A nanobody against a glyoxalase superfamily protein

Our target was a protein from Pseudomonadota, a member of the glyoxalase/bleomycin resistance protein/dioxygenase superfamily. The site spanned a helix, neighbouring loops and a little of a strand, mixing acidic side chains with phenylalanines and prolines.

The target sequence: MATNPAPADCRMTRSASYFLVDDVFATAEFYRDVLGFTFDEFFGVPPSFVMVQRDDVTIMFRQVRPPRAAVARPNSTIMDETFDTYIHVSNVDQLAAELRAKKADIVEGPVDRIYDMRELLVRDCNGYVIAFGQG

The starting nanobody: QVQLVESGGGLVQPGGSLRLSCAASGFTFSDLVLNWYRQVPGQGLEWVTSITKSSSTYYADSVKGRFTVSRDNPKSTVSLQMNSLKPEDTGVYYCMAYPYGRATDQHWGQGTQVTVSS

Co-folded model of the target and the binder:
């Protein structure tokens, strides 16, 4: 009798971006105060890592350590018209209004793309560009 | 061009208290993240506590509950209240500051000696 299901497939469900930053305190506060994320606690001794969350989205930040010069390396420092992470959102126009009120650095959009997404690109305090897309 | 000068160190018996102070000049103090580190004999430099621009505080496990960091922006000072001192707290205590958002741009004081001994 084939009463056992096939072994469960491994499904990939979610991703979380992981960025190096110059100041993990400043980054967490920017994501909270400008981009509407939350965070609970920092990790490391001294504190050097944080996860920020909004809805189902998590982004991780790790602080670079001296003596290394702090170097965020956003894709836009290499090539124009790029972004560093992509977040799907349910209402990009409402998000744009929220972020304008918070004086976020909106790089582009909202704009309708030929691939059937409406997109908003925002630069964070480290120079990373976040694309928000609504399908 | 931040200059940092620590004071308040000294000799104290176990169980005693000391209050360290760090005076900053040459930068907008309210924009700094302020930190205390210590060099304990026979060990490397050890992070003790941080106080952020927004006055959020963070402590190493070894000092939680005994040490309290605070800042006085009008006076451009950061303080470390050290209670219930132990011999293992003996060391040179350094104030370190960096501009908010630029944690690699660190400025260090010269240190103040704390000795906990009977």
């Amino acid at each position: 009798m084939a009463t056992n299901p096939a072994p469960a497939d491994c499904r990939m469900t979610r991703s979380a971006s992981y960025f190096l930053v110059d100041d993990v305190f400043a980054t967490a506060e920017f994501y909270r105060d400008v981009l509407g994320f939350t965070f609970d606690e920092f990790f490391g001794v001294p504190p050097s890592f944080v996860m920020v969350q909004r809805d189902d989205v998590t982004i991780m930040f790790r602080q670079v350590r001296p003596p290394r010069a702090a170097v965020a390396r956003p894709n836009s420092t290499i090539m124009d018209e790029t972004f560093d992470t992509y977040i799907h959102v349910s209402n990009v126009d409402q998000l744009a209004a929220e972020l304008r009120a918070k004086k976020a650095d909106i790089v582009e959009g909202p704009v309708d793309r030929i691939y059937d997404m409406r997109e908003l690109l925002v630069r964070d305090c480290n120079g990373y560009v976040i694309a928000f897309g609504q399908g | 061009q931040v200059q940092l000068v620590e004071s308040g160190g000294g000799l104290v018996q176990p169980g005693g208290s000391l209050r360290l102070s760090c005076a900053a000049s040459g930068f907008t103090f309210s924009d700094l993240v302020l930190n205390w580190y210590r060099q304990v004999p026979g060990q490397g430099l050890e992070w003790v506590t941080s106080i952020t621009k927004s006055s959020s505080t963070y402590y190493a496990d070894s000092v939680k509950g005994r040490f309290t960091v605070s800042r006085d922006n009008p006076k451009s000072t950061v303080s470390l209240q050290m209670n219930s001192l132990k011999p293992e707290d003996t060391g040179v205590y350094y104030c370190m500051a960096y501009p908010y958002g630029r944690a690699t741009d660190q400025h260090w004081g010269q240190g103040t000696q704390v000795t906990v001994s009977s």

Residues are numbered sequentially along each chain, without an antibody scheme. However plausible, the structures and binding effects here were all predicted, never measured.

At the outset, the binder's V33, S50, T52 and Y58 surrounded target F25, and its framework W47 lay against target V45, P46 and P47. Binder S54 and Y100 hydrogen-bonded to target E29, while CDR3 ran past target D22 and D23. Each mutant was built on, and compared with, the best design so far, which I'll call the baseline.

Let's begin with Y100→R, in CDR3, which was a poorer predicted binder. Tyrosine had rested against target A26 and E29. Arginine kept the A26 contact and formed a salt bridge with E29, while binder T104 gained a hydrogen bond to the backbone of target R68. Pairing opposite charges was evidently not enough here.

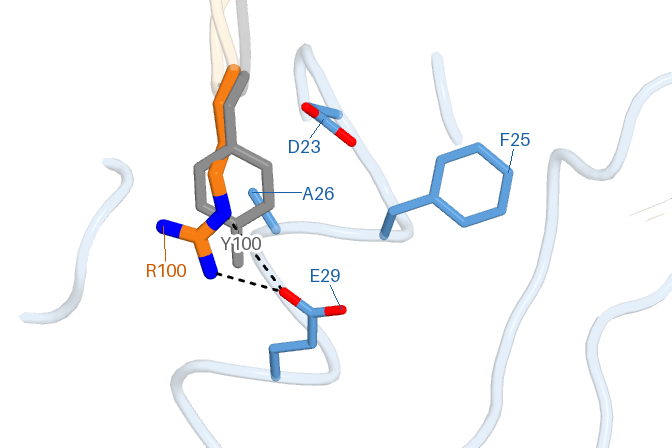
Y100→R beside target D23, F25, A26 and E29, with the old side chain gray, the new one orange and target residues blue. Throughout, dashed lines are the polar contacts of just the one model drawn; the text counts only contacts that most of the models share.

S54→G + Y100→Q + T104→D came out far behind in the prediction and could not be placed reliably. It changed two hydrogen-bonding partners of target E29 and put an acid where threonine had met target D22 and A70. Lost bonds or charge repulsion could have been responsible.

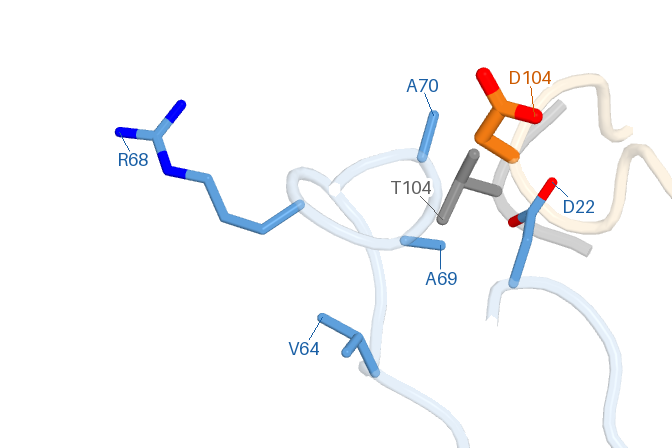
T104→D with target D22, V64, R68, A69 and A70.

Y98→N gave a much poorer predicted binder, with no dependable arrangement on the target. This CDR3 tyrosine had leaned on target D23. Perhaps the small amide could not replace the ring's broad surface, or its support of the loop.

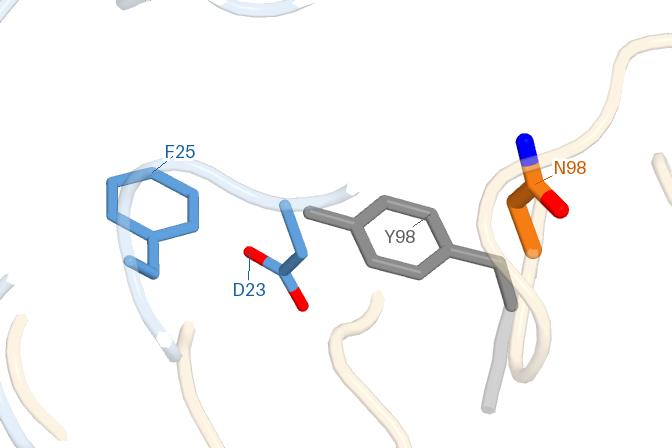
Y98→N laid onto the baseline pose, near target D23 and F25.

In CDR2, S54→N came out behind in the prediction. Asparagine still hydrogen-bonded to target E29, and binder T52 and S56 gained contacts there too. But binder V33 lost its packing against target F25, and binder Y100 its packing against E29, suggesting that the longer side chain disturbed the fit.

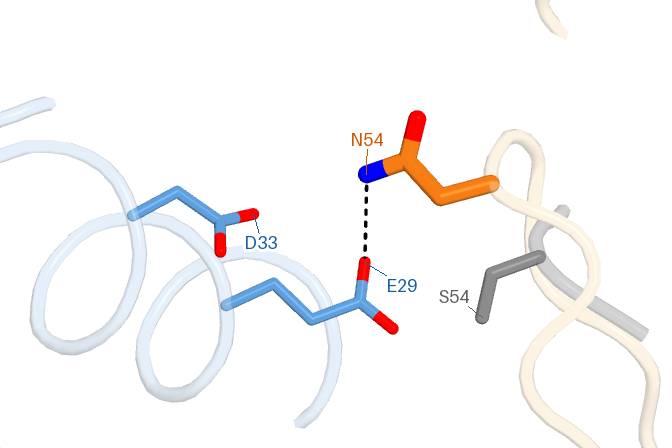
S54→N with target E29 and D33.

With V33→S + S50→K + Y58→H, the nanobody was a far poorer predicted binder, and its position became uncertain. All three original residues had touched target F25, and the tyrosine had also reached target F42. More polar or charged replacements probably suited those hydrophobic rings badly, though no single mutation could be blamed.

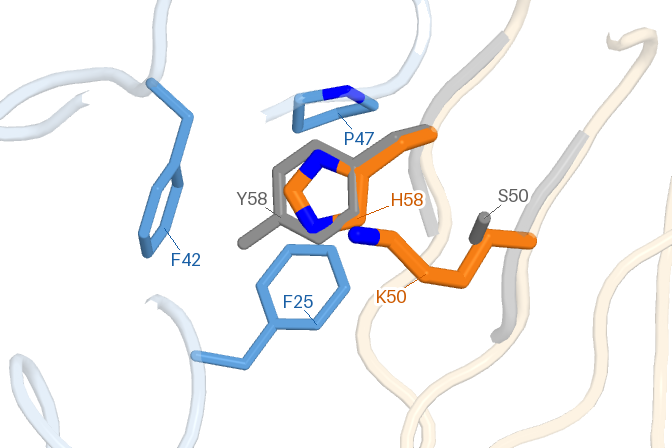
Y58→H and S50→K superimposed on the baseline pose, with target F25, F42 and P47.

Y100→S came out ahead in the prediction and became the baseline. Serine gave up tyrosine's packing and its hydrogen bond to target E29, and only grazed target D23 and A26. The contacts did not explain the gain; possibly a small, neutral residue let the loop settle more easily.

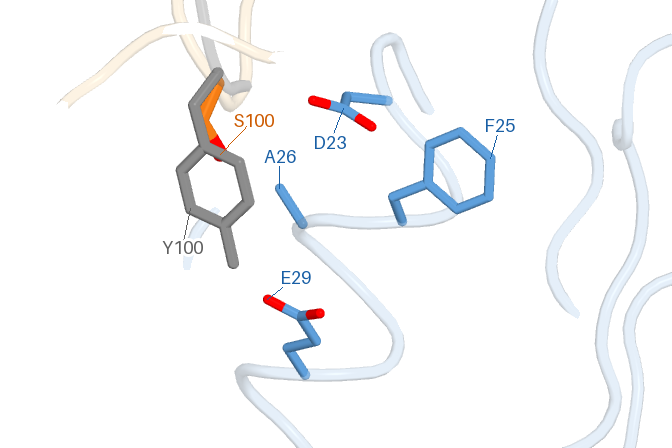
Y100→S with target D23, F25, A26 and E29.

Further along CDR3, A103→R made a better predicted binder and was carried forward too. Alanine had touched target D23 and bonded through its backbone to target D22. Arginine kept that bond, added a salt bridge to D22, hydrogen-bonded to the backbones of target D22 and V64, and lay against target D22, Q63 and P67. Binder T104 traded its bond to D22 for contact with P67, and binder T52 reached target E29. Arginine's length and its several hydrogen-bond donors seemed well matched to an acid flanked by backbone carbonyls.

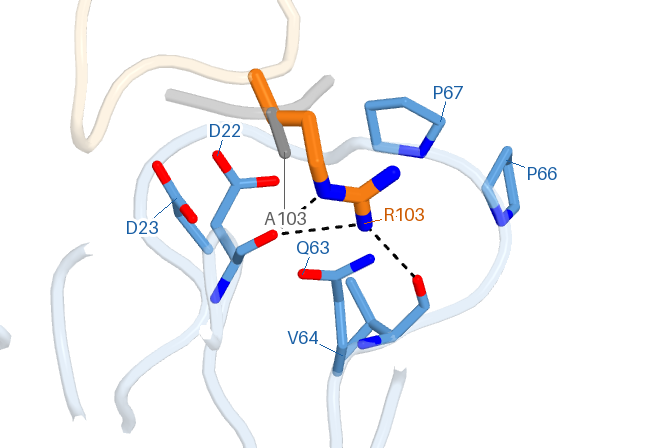
A103→R with target D22, D23, Q63, V64, P66 and P67.

S56→M + S100→H + R103→A fell behind that baseline in the prediction. Methionine only brushed target E29, and histidine rested on target A26. Alanine gave up the arginine's network around target D22 and V64. Given the preceding mutant, that loss was a likely contributor.

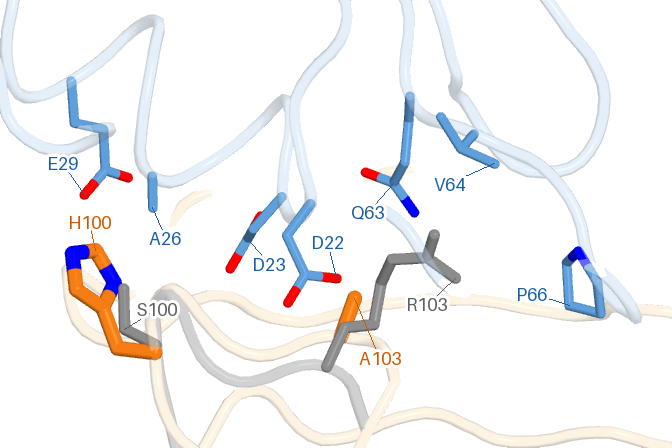
R103→A and S100→H with target D22, D23, A26, E29, Q63 and V64.

S56→M + Y58→F + R102→N was a better predicted binder, and all three mutations entered the baseline. Where serine had skimmed the surface, methionine now lay against target E29, F39 and F42. Phenylalanine kept tyrosine's contacts with target F25 and F42 and added P47, while binder S54 gained packing and a backbone hydrogen bond with target E29. Binder position 102 remained on the fringe of target D22 and D23. Fuller hydrophobic packing was a plausible explanation, but the credit belonged to the set.

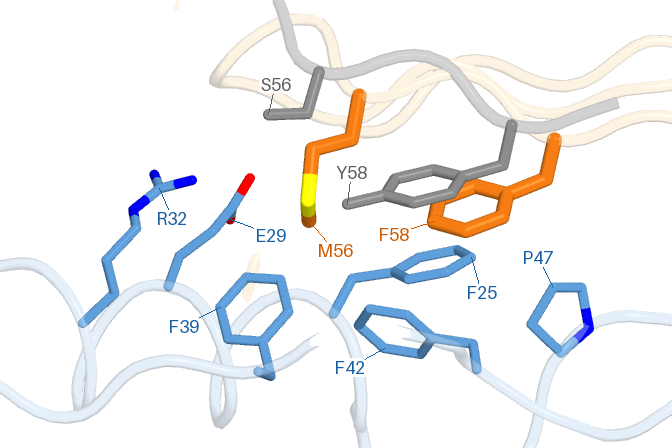
Y58→F and S56→M with target F25, E29, R32, F39, F42 and P47.

S50→A came out about level in the prediction, so the baseline kept serine. Both side chains sat against target F25, which suggested that the hydroxyl contributed little.

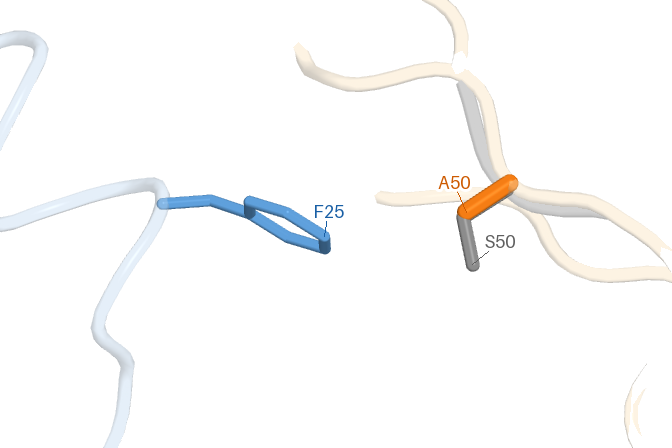
S50→A beside target F25.

At the same position, S50→N yielded a poorer predicted binder. Asparagine still touched target F25, but binder V33 lost that ring and binder Y98 lost target D23. A larger polar group may have nudged the surfaces apart.

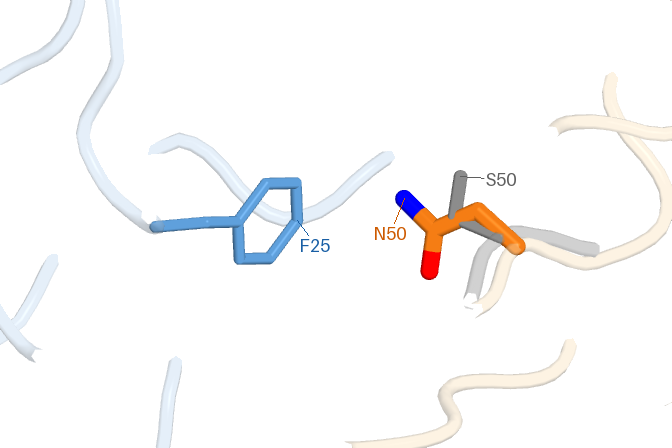
S50→N beside target F25.

The prediction put T52→Q + S100→Y + T104→G far behind, without a trustworthy complex. Binder T52 had contacted target F25 and hydrogen-bonded to target E29, and binder T104 had lain along target P67, R68 and A69. Glycine had no side chain to offer that loop, and tyrosine had already trailed serine at position 100, so several costs may have combined.

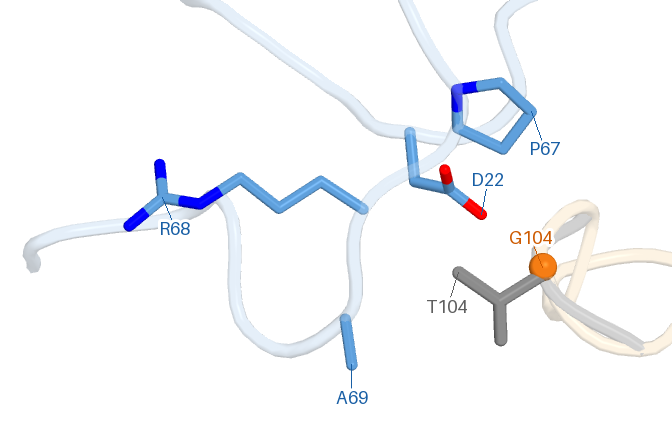
T104→G laid onto the baseline pose, with target D22, P67, R68 and A69.

S100→D was a poorer predicted binder. Where serine had made only glancing contact, aspartate pressed against target A26 and brought a negative charge close to target D23 and E29. Binder S54 also lost contacts with target E29 and R32. Repulsion among the acids was the likely cause.

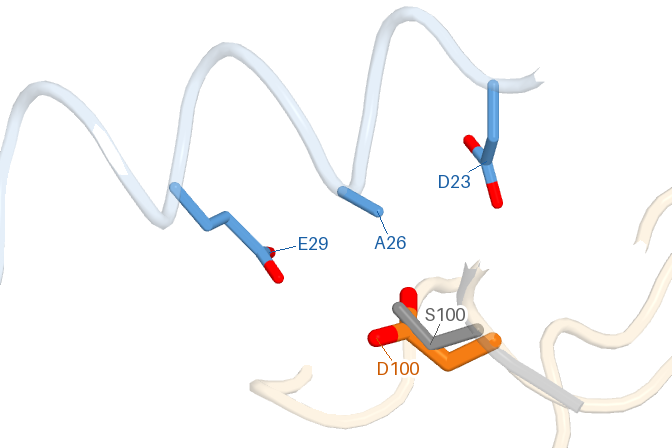
S100→D with target D23, A26 and E29.

Y98→N + G101→N + Q106→M came out far behind in the prediction, leaving no reliable placement. Binder Y98 and the backbone of G101 had both engaged target D23, whereas binder Q106 had scarcely reached target P67. Y98→N had been very costly alone, so this told us little about the other two mutations.

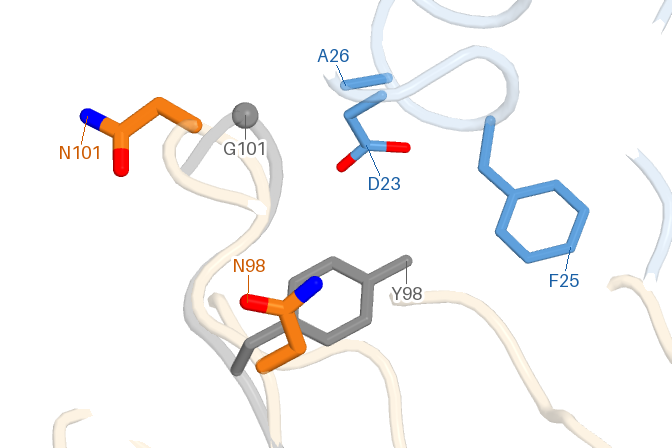
G101→N and Y98→N superimposed on the baseline pose, with target D23, F25 and A26.

M56→K + S100→Q + R103→K produced a much poorer predicted binder, whose orientation was uncertain. It put a charge where methionine had met target F39 and F42, enlarged binder position 100, and offered target D22 a lysine, which has fewer hydrogen-bond donors than arginine. Any of these might have mattered.

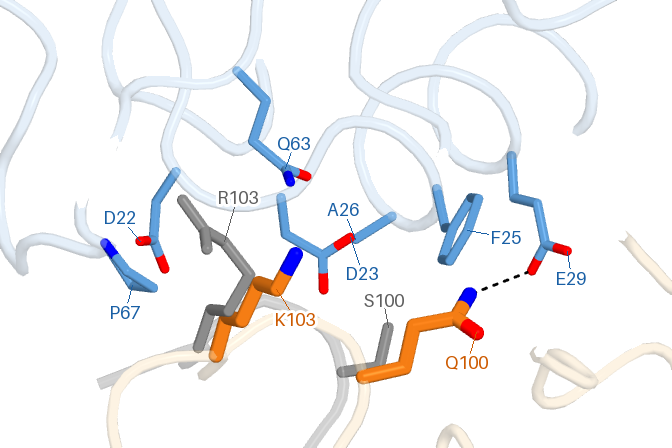
R103→K and S100→Q laid onto the baseline pose, with target D22, D23, A26, E29, Q63 and P67.

The best design overall thus carried S56→M + Y58→F + Y100→S + R102→N + A103→R. It was a far better predicted binder than the starting nanobody, with a confidently modelled interface.

Its sequence: QVQLVESGGGLVQPGGSLRLSCAASGFTFSDLVLNWYRQVPGQGLEWVTSITKSSMTFYADSVKGRFTVSRDNPKSTVSLQMNSLKPEDTGVYYCMAYPSGNRTDQHWGQGTQVTVSS

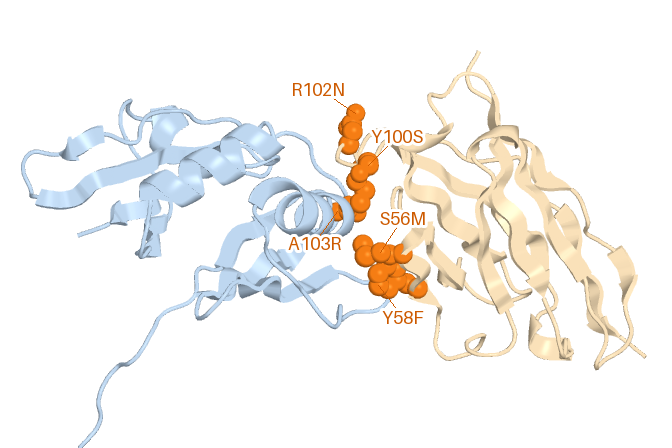
The whole final complex, with the target pale blue, the binder pale orange and the side chains that differ from the start as orange spheres.

So what did this target want? Over its hydrophobic patch, the predictions favored close, largely nonpolar packing. Binder V33, T52 and F58 gathered around target F25, with a small serine or alanine at binder position 50. Binder W47 covered target V45 through P47, and binder M56 reached target F39 and F42, although M56 and F58 earned their places only as part of a set.

At the target's acids, the predictions favored arginine at binder position 103 for D22, binder Y98 and the G101 backbone for D23, and binder T52 and S54 for E29. Binder T104 lined the neighbouring target loop, and binder position 100 did best with small, uncharged serine.

They argued against bulk or either charge at binder position 100, and against asparagine at 50, 54 or 98. Positive charge near an acid was no general recipe: arginine helped predicted binding where it could also pack and bond to the target's backbone.